# A nanobody against acylphosphatase, side chain by side chain

The surface this nanobody covers combines a stretch of helix with neighbouring loops, and presents aromatic rings, a proline and positively charged arginines. It belongs to an acylphosphatase from unclassified Elusimicrobiota.

Target sequence: MMRLKLRISGSVQGVGYRFFMQGLARRQDLTGWVRNCSNGDVETEAQGQKERLEDFILQLEKGHPWAQVSKIMREPLPEKILEKGFEIRF

Starting nanobody: QVQLQESGGGLVQAGGSLRLSCAASGQTSTITHVGWFRQAPGKEREFVALIEIRGGYAYYADSVQGRFTISRDNAETTVYLQMNSLKPEDTAVYYCAAKARSVSNPSEKVTYWGQGTQVTVSS

A model of the two together, with the target as the first chain:
């Protein structure tokens, strides 16, 4: 079980990316949240099993048909106890 | 190598419904995703919905969540957009788009676009 902060750069807003991420996270049993940043980036914190998080990151980079991801920065975070769900923050 | 044809647009009063169709032909087995985009006059094209062909998972823009449903009919290679509770701000040309693997270079992905269908929602 681990938690990551991800900052996703590129042409990633306006293509349903946050909803794509929420659906993917729920299928992978990840908890956390996602939001659009004012500079055009998408930011997320995701928590779950290491192998599922690695697949999640791969799908964030390559799995959306119309997003153009140029970079994903990641940072380890402390786990949150009793977190449920994966929510879109506005 | 893939051709898309939209249909089902028209004029409808606010609160009404329309169903758009996107019929795919050609090398349709290479299609991985189908989506709908729309463009109102003077605005940039915006995402509306997409469906993943293999898994059937669907995703929507905030502005249409709960009102629009994207679905598919595998037997006819047709994707639908059911639009309910239509508002004047939904007025736009709606474009179908397909993401497909290139036959000559399968590691490449290509986007095919339809020609668009007009949806006009009057108050």
């Amino acid at each position: 079980m681990m938690r990551l902060k991800l900052r996703i750069s590129g042409s990633v807003q306006g293509v349903g990316y946050r909803f794509f991420m929420q659906g993917l996270a729920r299928r992978q049993d990840l908890t956390g949240w996602v939001r659009n940043c004012s500079n055009g980036d998408v930011e997320t914190e995701a928590q779950g099993q290491k192998e599922r998080l690695e697949d999640f990151i791969l799908q964030l980079e390559k799995g959306h048909p119309w997003a153009q991801v140029s970079k994903i920065m990641r940072e380890p975070l402390p786990e949150k106890i009793l977190e449920k769900g994966f929510e879109i923050r506005f | 190598q893939v051709q898309l044809q939209e249909s089902g647009g028209g004029l409808v009063q606010a609160g009404g419904s329309l169903r758009l169709s996107c019929a795919a032909s050609g090398q349709t087995s290479t299609i991985t995703h189908v989506g709908w985009f729309r463009q109102a006059p003077g605005k940039e094209r915006e995402f509306v919905a997409l469906i993943e062909i293999r898994g059937g998972y669907a995703y929507y823009a905030d502005s249409v969540q709960g009102r629009f449903t994207i679905s598919r009919d595998n037997a006819e290679t047709t994707v639908y957009l059911q639009m309910n509770s239509l508002k004047p701000e939904d007025t736009a040309v709606y474009y179908c788009a397909a993401k497909a693997r290139s036959v000559s270079n399968p590691s490449e992905k290509v986007t095919y676009w339809g020609q668009g269908t007009q949806v006009t929602v009057s108050s």

The target's helix supplies R18, F19, F20 and R27, and its loops supply V15, G16, H64, P65 and W66. Residues are numbered sequentially along each chain, not by an antibody scheme. All structures and binding outcomes here are computed, not measured. Each candidate is made from, and compared with, the working design, the best one so far.

## CDR2 against the helix and loops

The first candidate carries Y59E. In CDR2, the binder's Y59 lies against target F19 and F20 and hydrogen-bonds to R27. The Y59E form is predicted to grip the target far less tightly, and the starting design stays. No reliable bound arrangement emerges, plausibly because a charged carboxylate is a poor substitute for a ring beside phenylalanines.

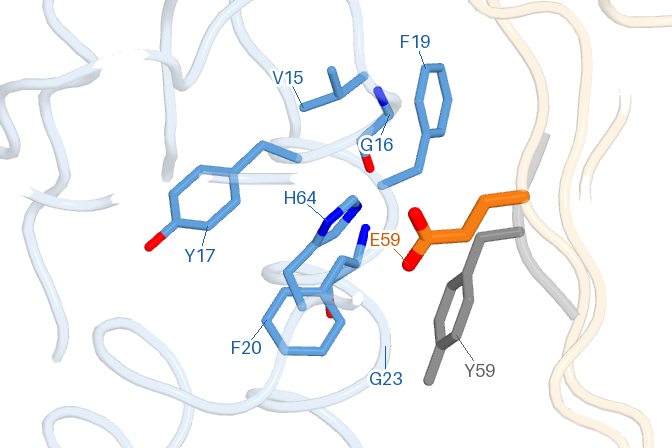
Y59E near target V15, G16, F19, F20 and H64, with the old side chain gray, the new one orange and target residues blue. The close-ups each come from a single predicted structure, whose polar contacts are dashed; a bond that most other predictions lack is treated as absent in the text.

L50S+Y57W changes the binder's L50, which touches target H64, P65 and W66, and its Y57, which rests on target R27. Introducing the pair increases predicted affinity, and both swaps enter the working design. S50 hydrogen-bonds to W66 while still touching it, and W57 stays on R27. Binder Y59 gains contact with target G16 and H64 but loses its hydrogen bond to R27, and binder T111 loses its own to W66. A small polar partner may suit W66, and a broader ring may suit the arginine, but neither swap can be credited alone.

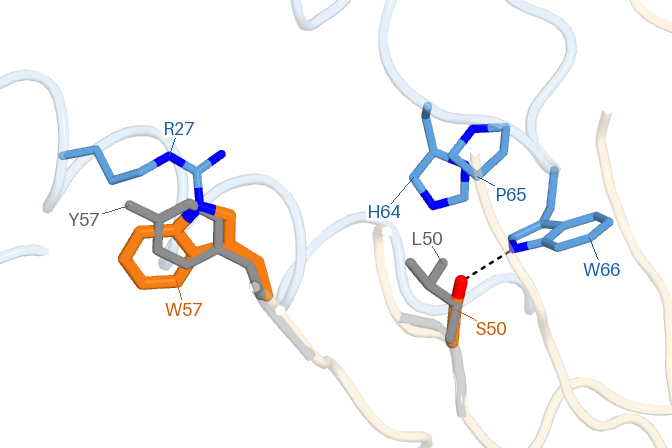
L50S+Y57W with target R27, H64, P65 and W66.

S50E replaces the new serine, hydrogen-bonded to target W66, with glutamate. It leaves the nanobody a much weaker binder in prediction and is dropped. The complex cannot be placed with confidence; a longer, charged side chain probably fits badly beside the tryptophan.

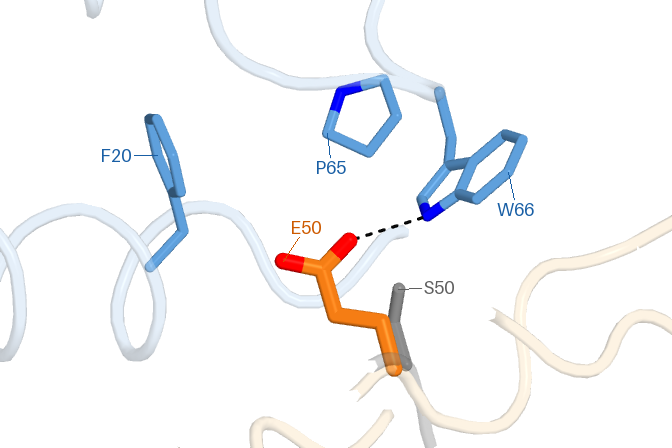
S50E with target F20, P65 and W66.

Y59W enlarges the binder ring that now touches target G16, F19, F20 and H64. The computed binding outlook is positive, and the swap is carried forward. W59 keeps those contacts, reaches target P65, and hydrogen-bonds to H64 and the backbone of V15. The indole seems to bridge helix and loops, offering both a broad face and a polar ring nitrogen.

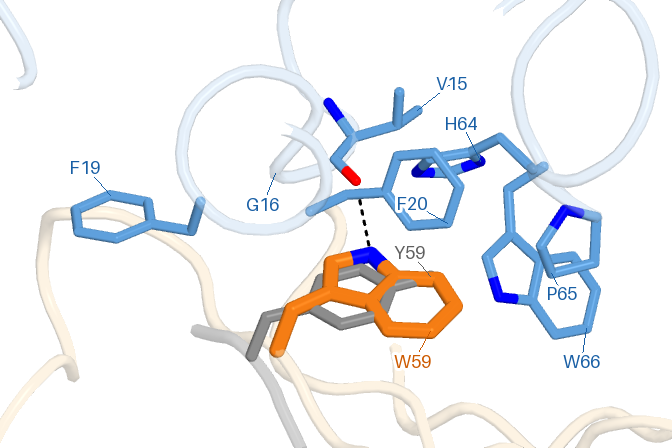
Y59W among target V15, G16, F19, F20, H64 and P65.

## Around target P65 and W66

H33W+S50G alters the binder's H33, a CDR1 residue against target P65, and removes the serine side chain bonded to target W66. Modelling suggests a large loss of affinity, so neither swap is kept. W33 touches target F20 as well as P65, while G50 makes no lasting contact. The lost hydrogen bond, the added bulk or both could be responsible.

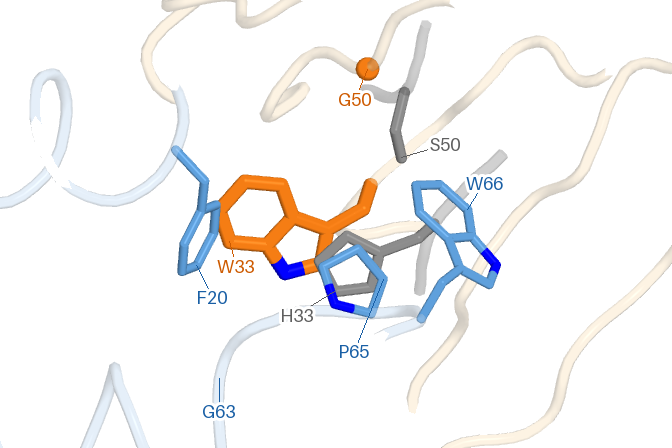
H33W+S50G with target F20, G63, P65 and W66.

G35L adds a side chain to a CDR1 glycine that only grazes target W66. This form is predicted to hold the target much less tightly and is set aside. L35 meets P65 and W66, and binder W113 also reaches W66. However, binder F47 and S50 lose their contacts with that tryptophan, including the serine's hydrogen bond. The leucine appears to displace W66 from its seat, so new contacts come at the expense of established ones.

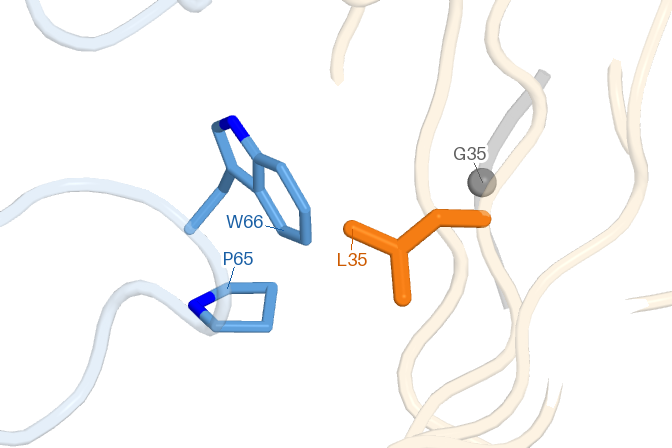
G35L with target P65 and W66.

G35A puts just a methyl group on the same glycine at the edge of target W66. Predicted affinity is about unchanged, and the working design keeps glycine. A35 touches W66, while binder F47 and S50 stop packing against it, although the serine's hydrogen bond survives. Gain and loss may roughly cancel.

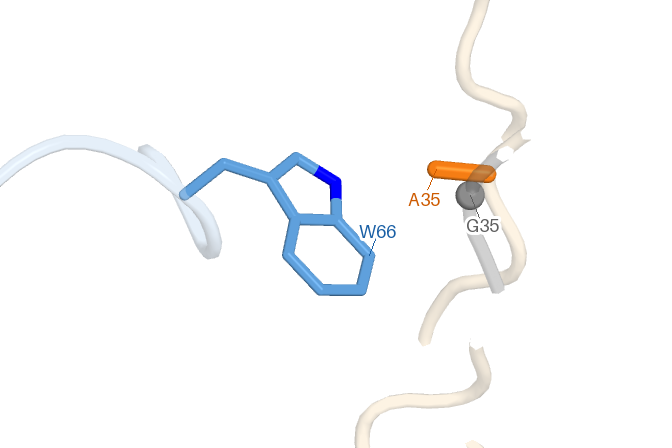
G35A beside target W66.

## The outer edge of CDR2

G55Y places a ring at a binder position with no regular target contact. It makes the nanobody a stronger binder in prediction and joins the working design. Y55 has no regular contact either, and binder W57 loses contact with target F20, G23 and L24. The contacts do not explain this gain.

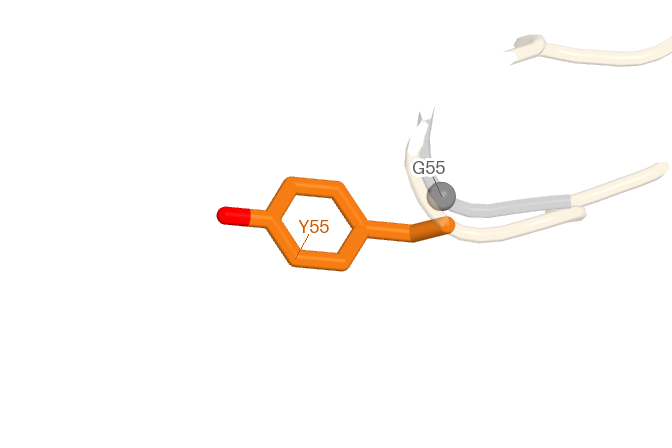
G55Y, with no target residue close enough to be drawn.

W57Y restores the binder's original tyrosine where tryptophan lies against target R27. The computed outlook is neutral, and W57 stays. Tyrosine touches R27 too, suggesting that either flat ring is an adequate partner for the arginine in this setting.

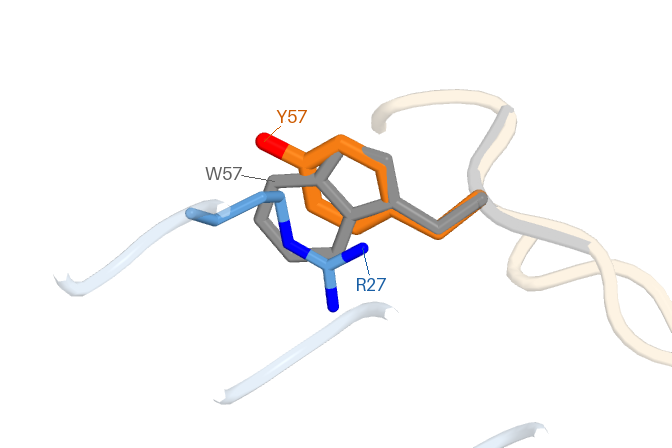
W57Y beside target R27.

## The CDRs around the target's H64–W66 loop

H33V exchanges the binder histidine on target P65 for a small branched side chain. Modelling indicates that the binder loses much of its affinity, and H33 is retained. Valine still touches P65, but binder S50 no longer packs against target W66, and binder K99 loses its hydrogen bond to the P65 backbone. Histidine's particular shape may help align the loop with these neighbours.

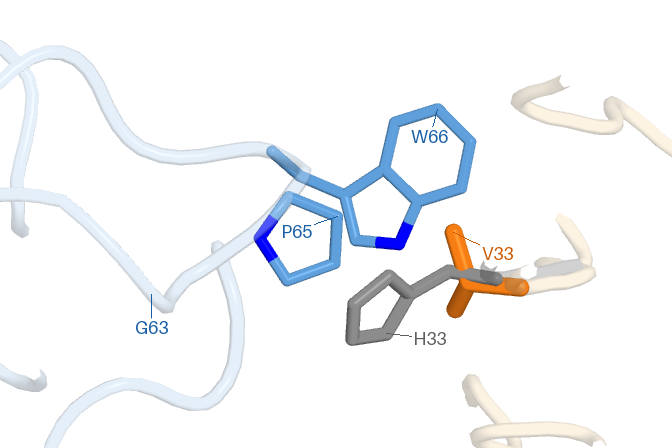
H33V with target G63, P65 and W66.

S50Q offers a longer, neutral polar group in place of the binder serine bonded to target W66. The S50Q form is expected to grip far less tightly and is discarded. No dependable binding geometry is found. Since glutamine fares like glutamate, length is a likelier shared problem than charge.

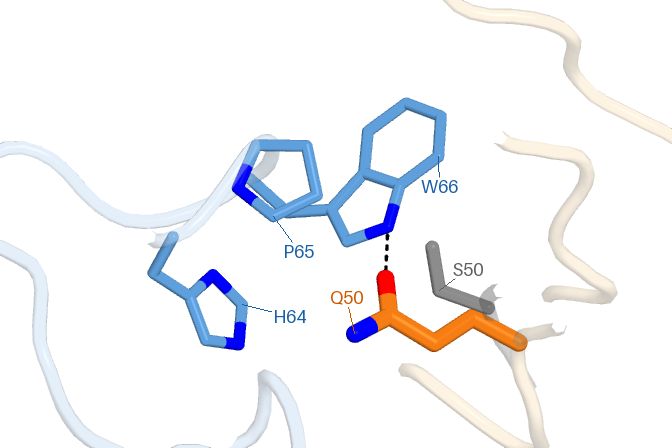
S50Q with target H64, P65 and W66.

T111L changes a CDR3 threonine that only brushes target W66. Introducing it decreases predicted affinity, so T111 remains. Leucine makes the same marginal contact, and the contacts offer no clear reason for the decline.

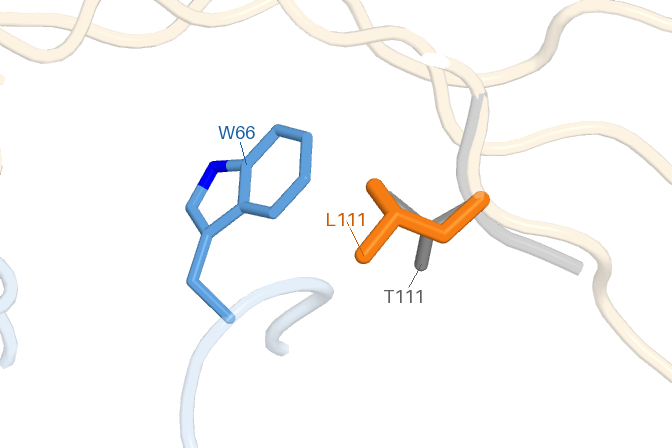
T111L beside target W66.

W59L removes the binder indole that spans target G16, F19, F20, H64 and P65 and hydrogen-bonds to V15 and H64. The swap leaves a far weaker predicted binder and is not adopted. Leucine touches only F19, F20 and H64, without the hydrogen bonds. Binder F47 also loses target G16, and binder K99 loses its bond to the P65 backbone. Hydrophobicity alone seems unable to replace the ring's reach and polar contacts.

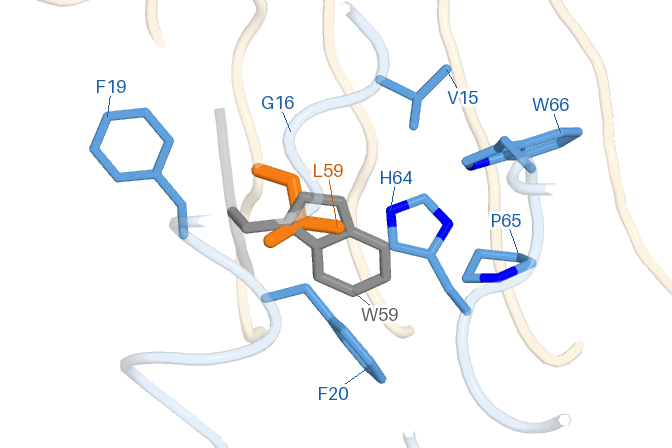
W59L among target V15, G16, F19, F20, H64 and P65.

S50I trades the binder's hydroxyl at target W66 for a branched hydrocarbon. The modelled outlook is strongly negative, and serine stays. I50 touches P65 and W66 but cannot supply the hydrogen bond. Binder F47 loses W66, and binder W59 loses both P65 and its bond to target V15. Bulk here probably disturbs the fit of the surrounding rings.

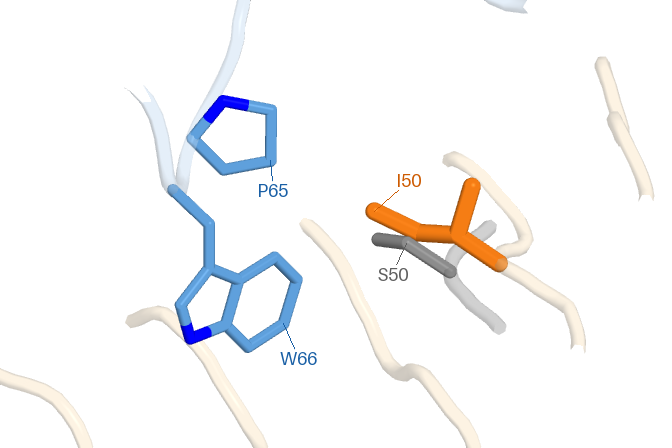
S50I with target P65 and W66.

S50G+A98L removes the serine side chain bonded to target W66 and enlarges a CDR3 alanine that scarcely reaches the same ring. Modelling suggests a steep loss of affinity, and the pair is dropped. Neither new residue keeps steady contact with the target, and binder K99 stops touching W66. The missing hydroxyl is a plausible cause, though an effect of A98L cannot be separated from it.

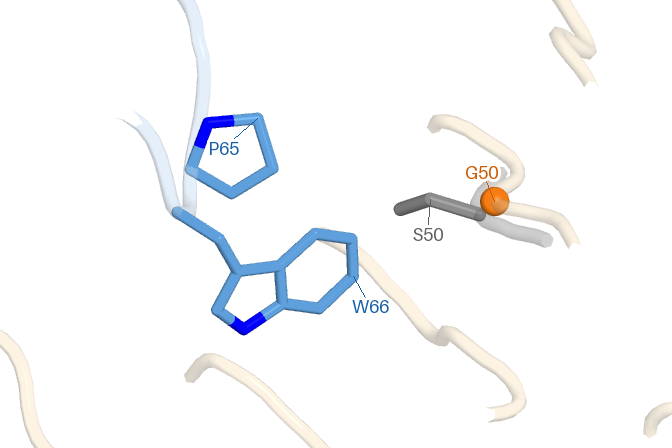
S50G with target P65 and W66.

G35D brings a carboxylate to the binder glycine that skims target W66. This form is predicted to grip much less tightly, and G35 is kept. The model finds no convincing complex. Aspartate probably crowds the tryptophan while placing a charge where water has little access.

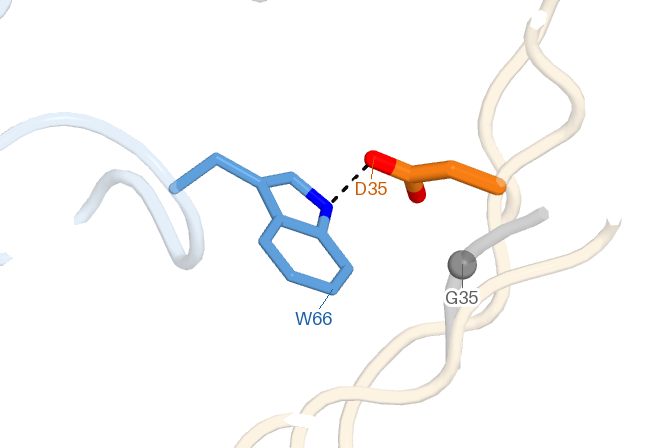
G35D beside target W66.

S50R+A97W enlarges two binder residues that touch target W66, the hydrogen-bonding serine and a CDR3 alanine. Introducing the pair sharply decreases predicted affinity, and the working design is unchanged. No trustworthy bound arrangement results. Overfilling the space around W66 is a likely explanation, but either swap might be enough.

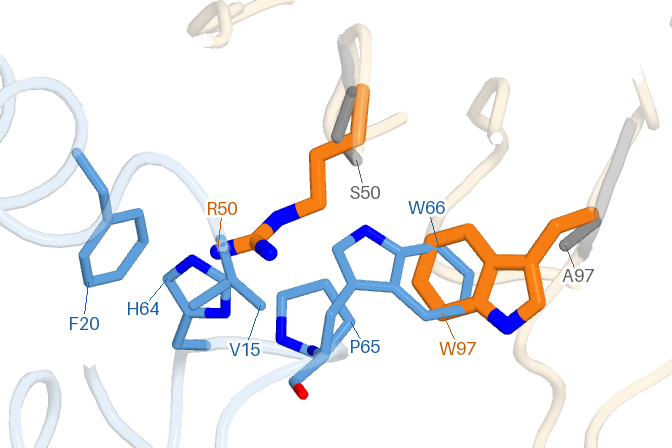
S50R+A97W laid onto the earlier design's pose, with target V15, F20, H64, P65 and W66.

W59I+K99I replaces the binder indole that bridges helix and loops, along with the CDR3 lysine that touches target P65 and W66 and bonds to the P65 backbone. The pair leaves a much weaker binder in prediction and is not kept. I59 touches only target F20 and H64, I99 stays against P65 and W66, and neither retains a hydrogen bond. The result resembles that of W59L, although the share due to each swap is unknown.

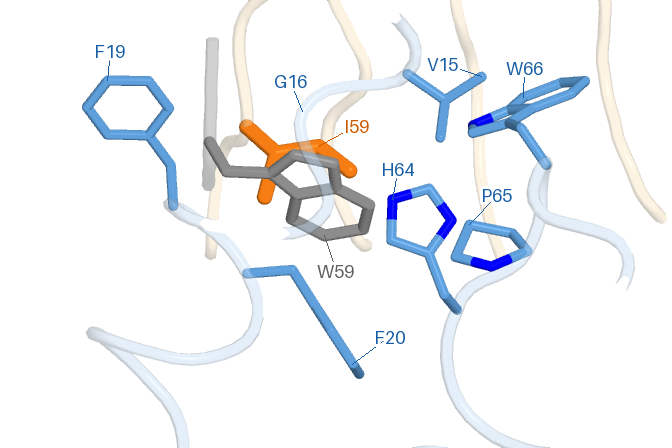
W59I among target V15, G16, F19, F20, H64 and P65.

S50F sets an aromatic ring where the binder serine bonds to target W66. The computed outlook is strongly negative, and S50 remains. No well-defined complex is predicted. Although aromatic rings often pair well, this one probably has too little room, and it lacks the hydroxyl.

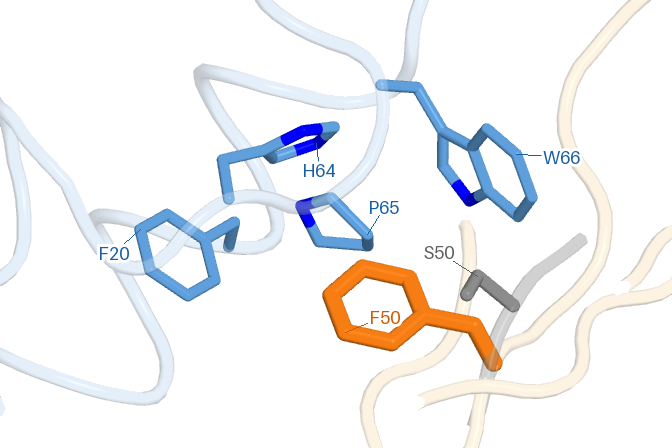
S50F with target F20, H64, P65 and W66.

## The interface as a whole

The best design carries L50S+G55Y+W57 in CDR2 together with Y59W, with W57 arising from the swap Y57W. It is predicted to bind far better than the starting nanobody, and its interface is modelled with confidence.

Final sequence: QVQLQESGGGLVQAGGSLRLSCAASGQTSTITHVGWFRQAPGKEREFVASIEIRYGWAWYADSVQGRFTISRDNAETTVYLQMNSLKPEDTAVYYCAAKARSVSNPSEKVTYWGQGTQVTVSS

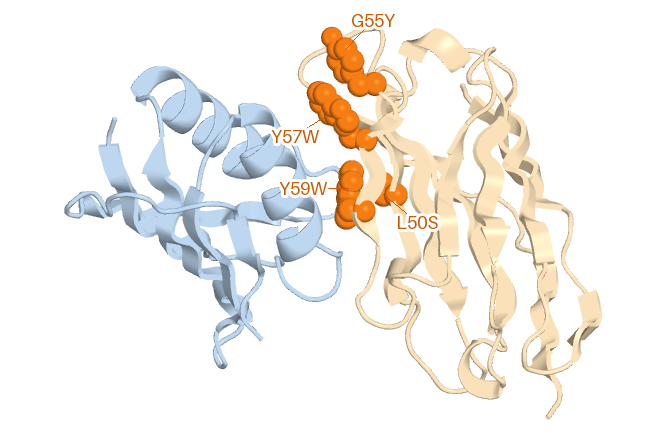
The whole final complex, with the target pale blue, the binder pale orange and the side chains that differ from the start as orange spheres.

The predictions favor a binder that surrounds target W66 while leaving it room. Binder F37, F47, A97 and K99 line that space, with a small hydrogen-bonding serine at position 50 and glycine or alanine at 35. Beside it, target P65 is best served, among the residues tried, by binder H33 and the backbone hydrogen bond from K99.

Toward the helix, the predictions favor tryptophan at binder position 59, where it covers target F19 and F20 and bonds to both loops. Either tryptophan or tyrosine at 57 suits target R27, and tyrosine at 55 helps for reasons the contacts do not reveal. Binder D62 keeps a salt bridge to target R18, though no swap tests its worth.

The changes to avoid, by these predictions, are bulk or charge at binder positions 35 and 50, nonaromatic residues at 59, valine at 33 and leucine at 111. Above all, the models favor preserving the existing fit and hydrogen bonds around target P65 and W66 over adding contacts there.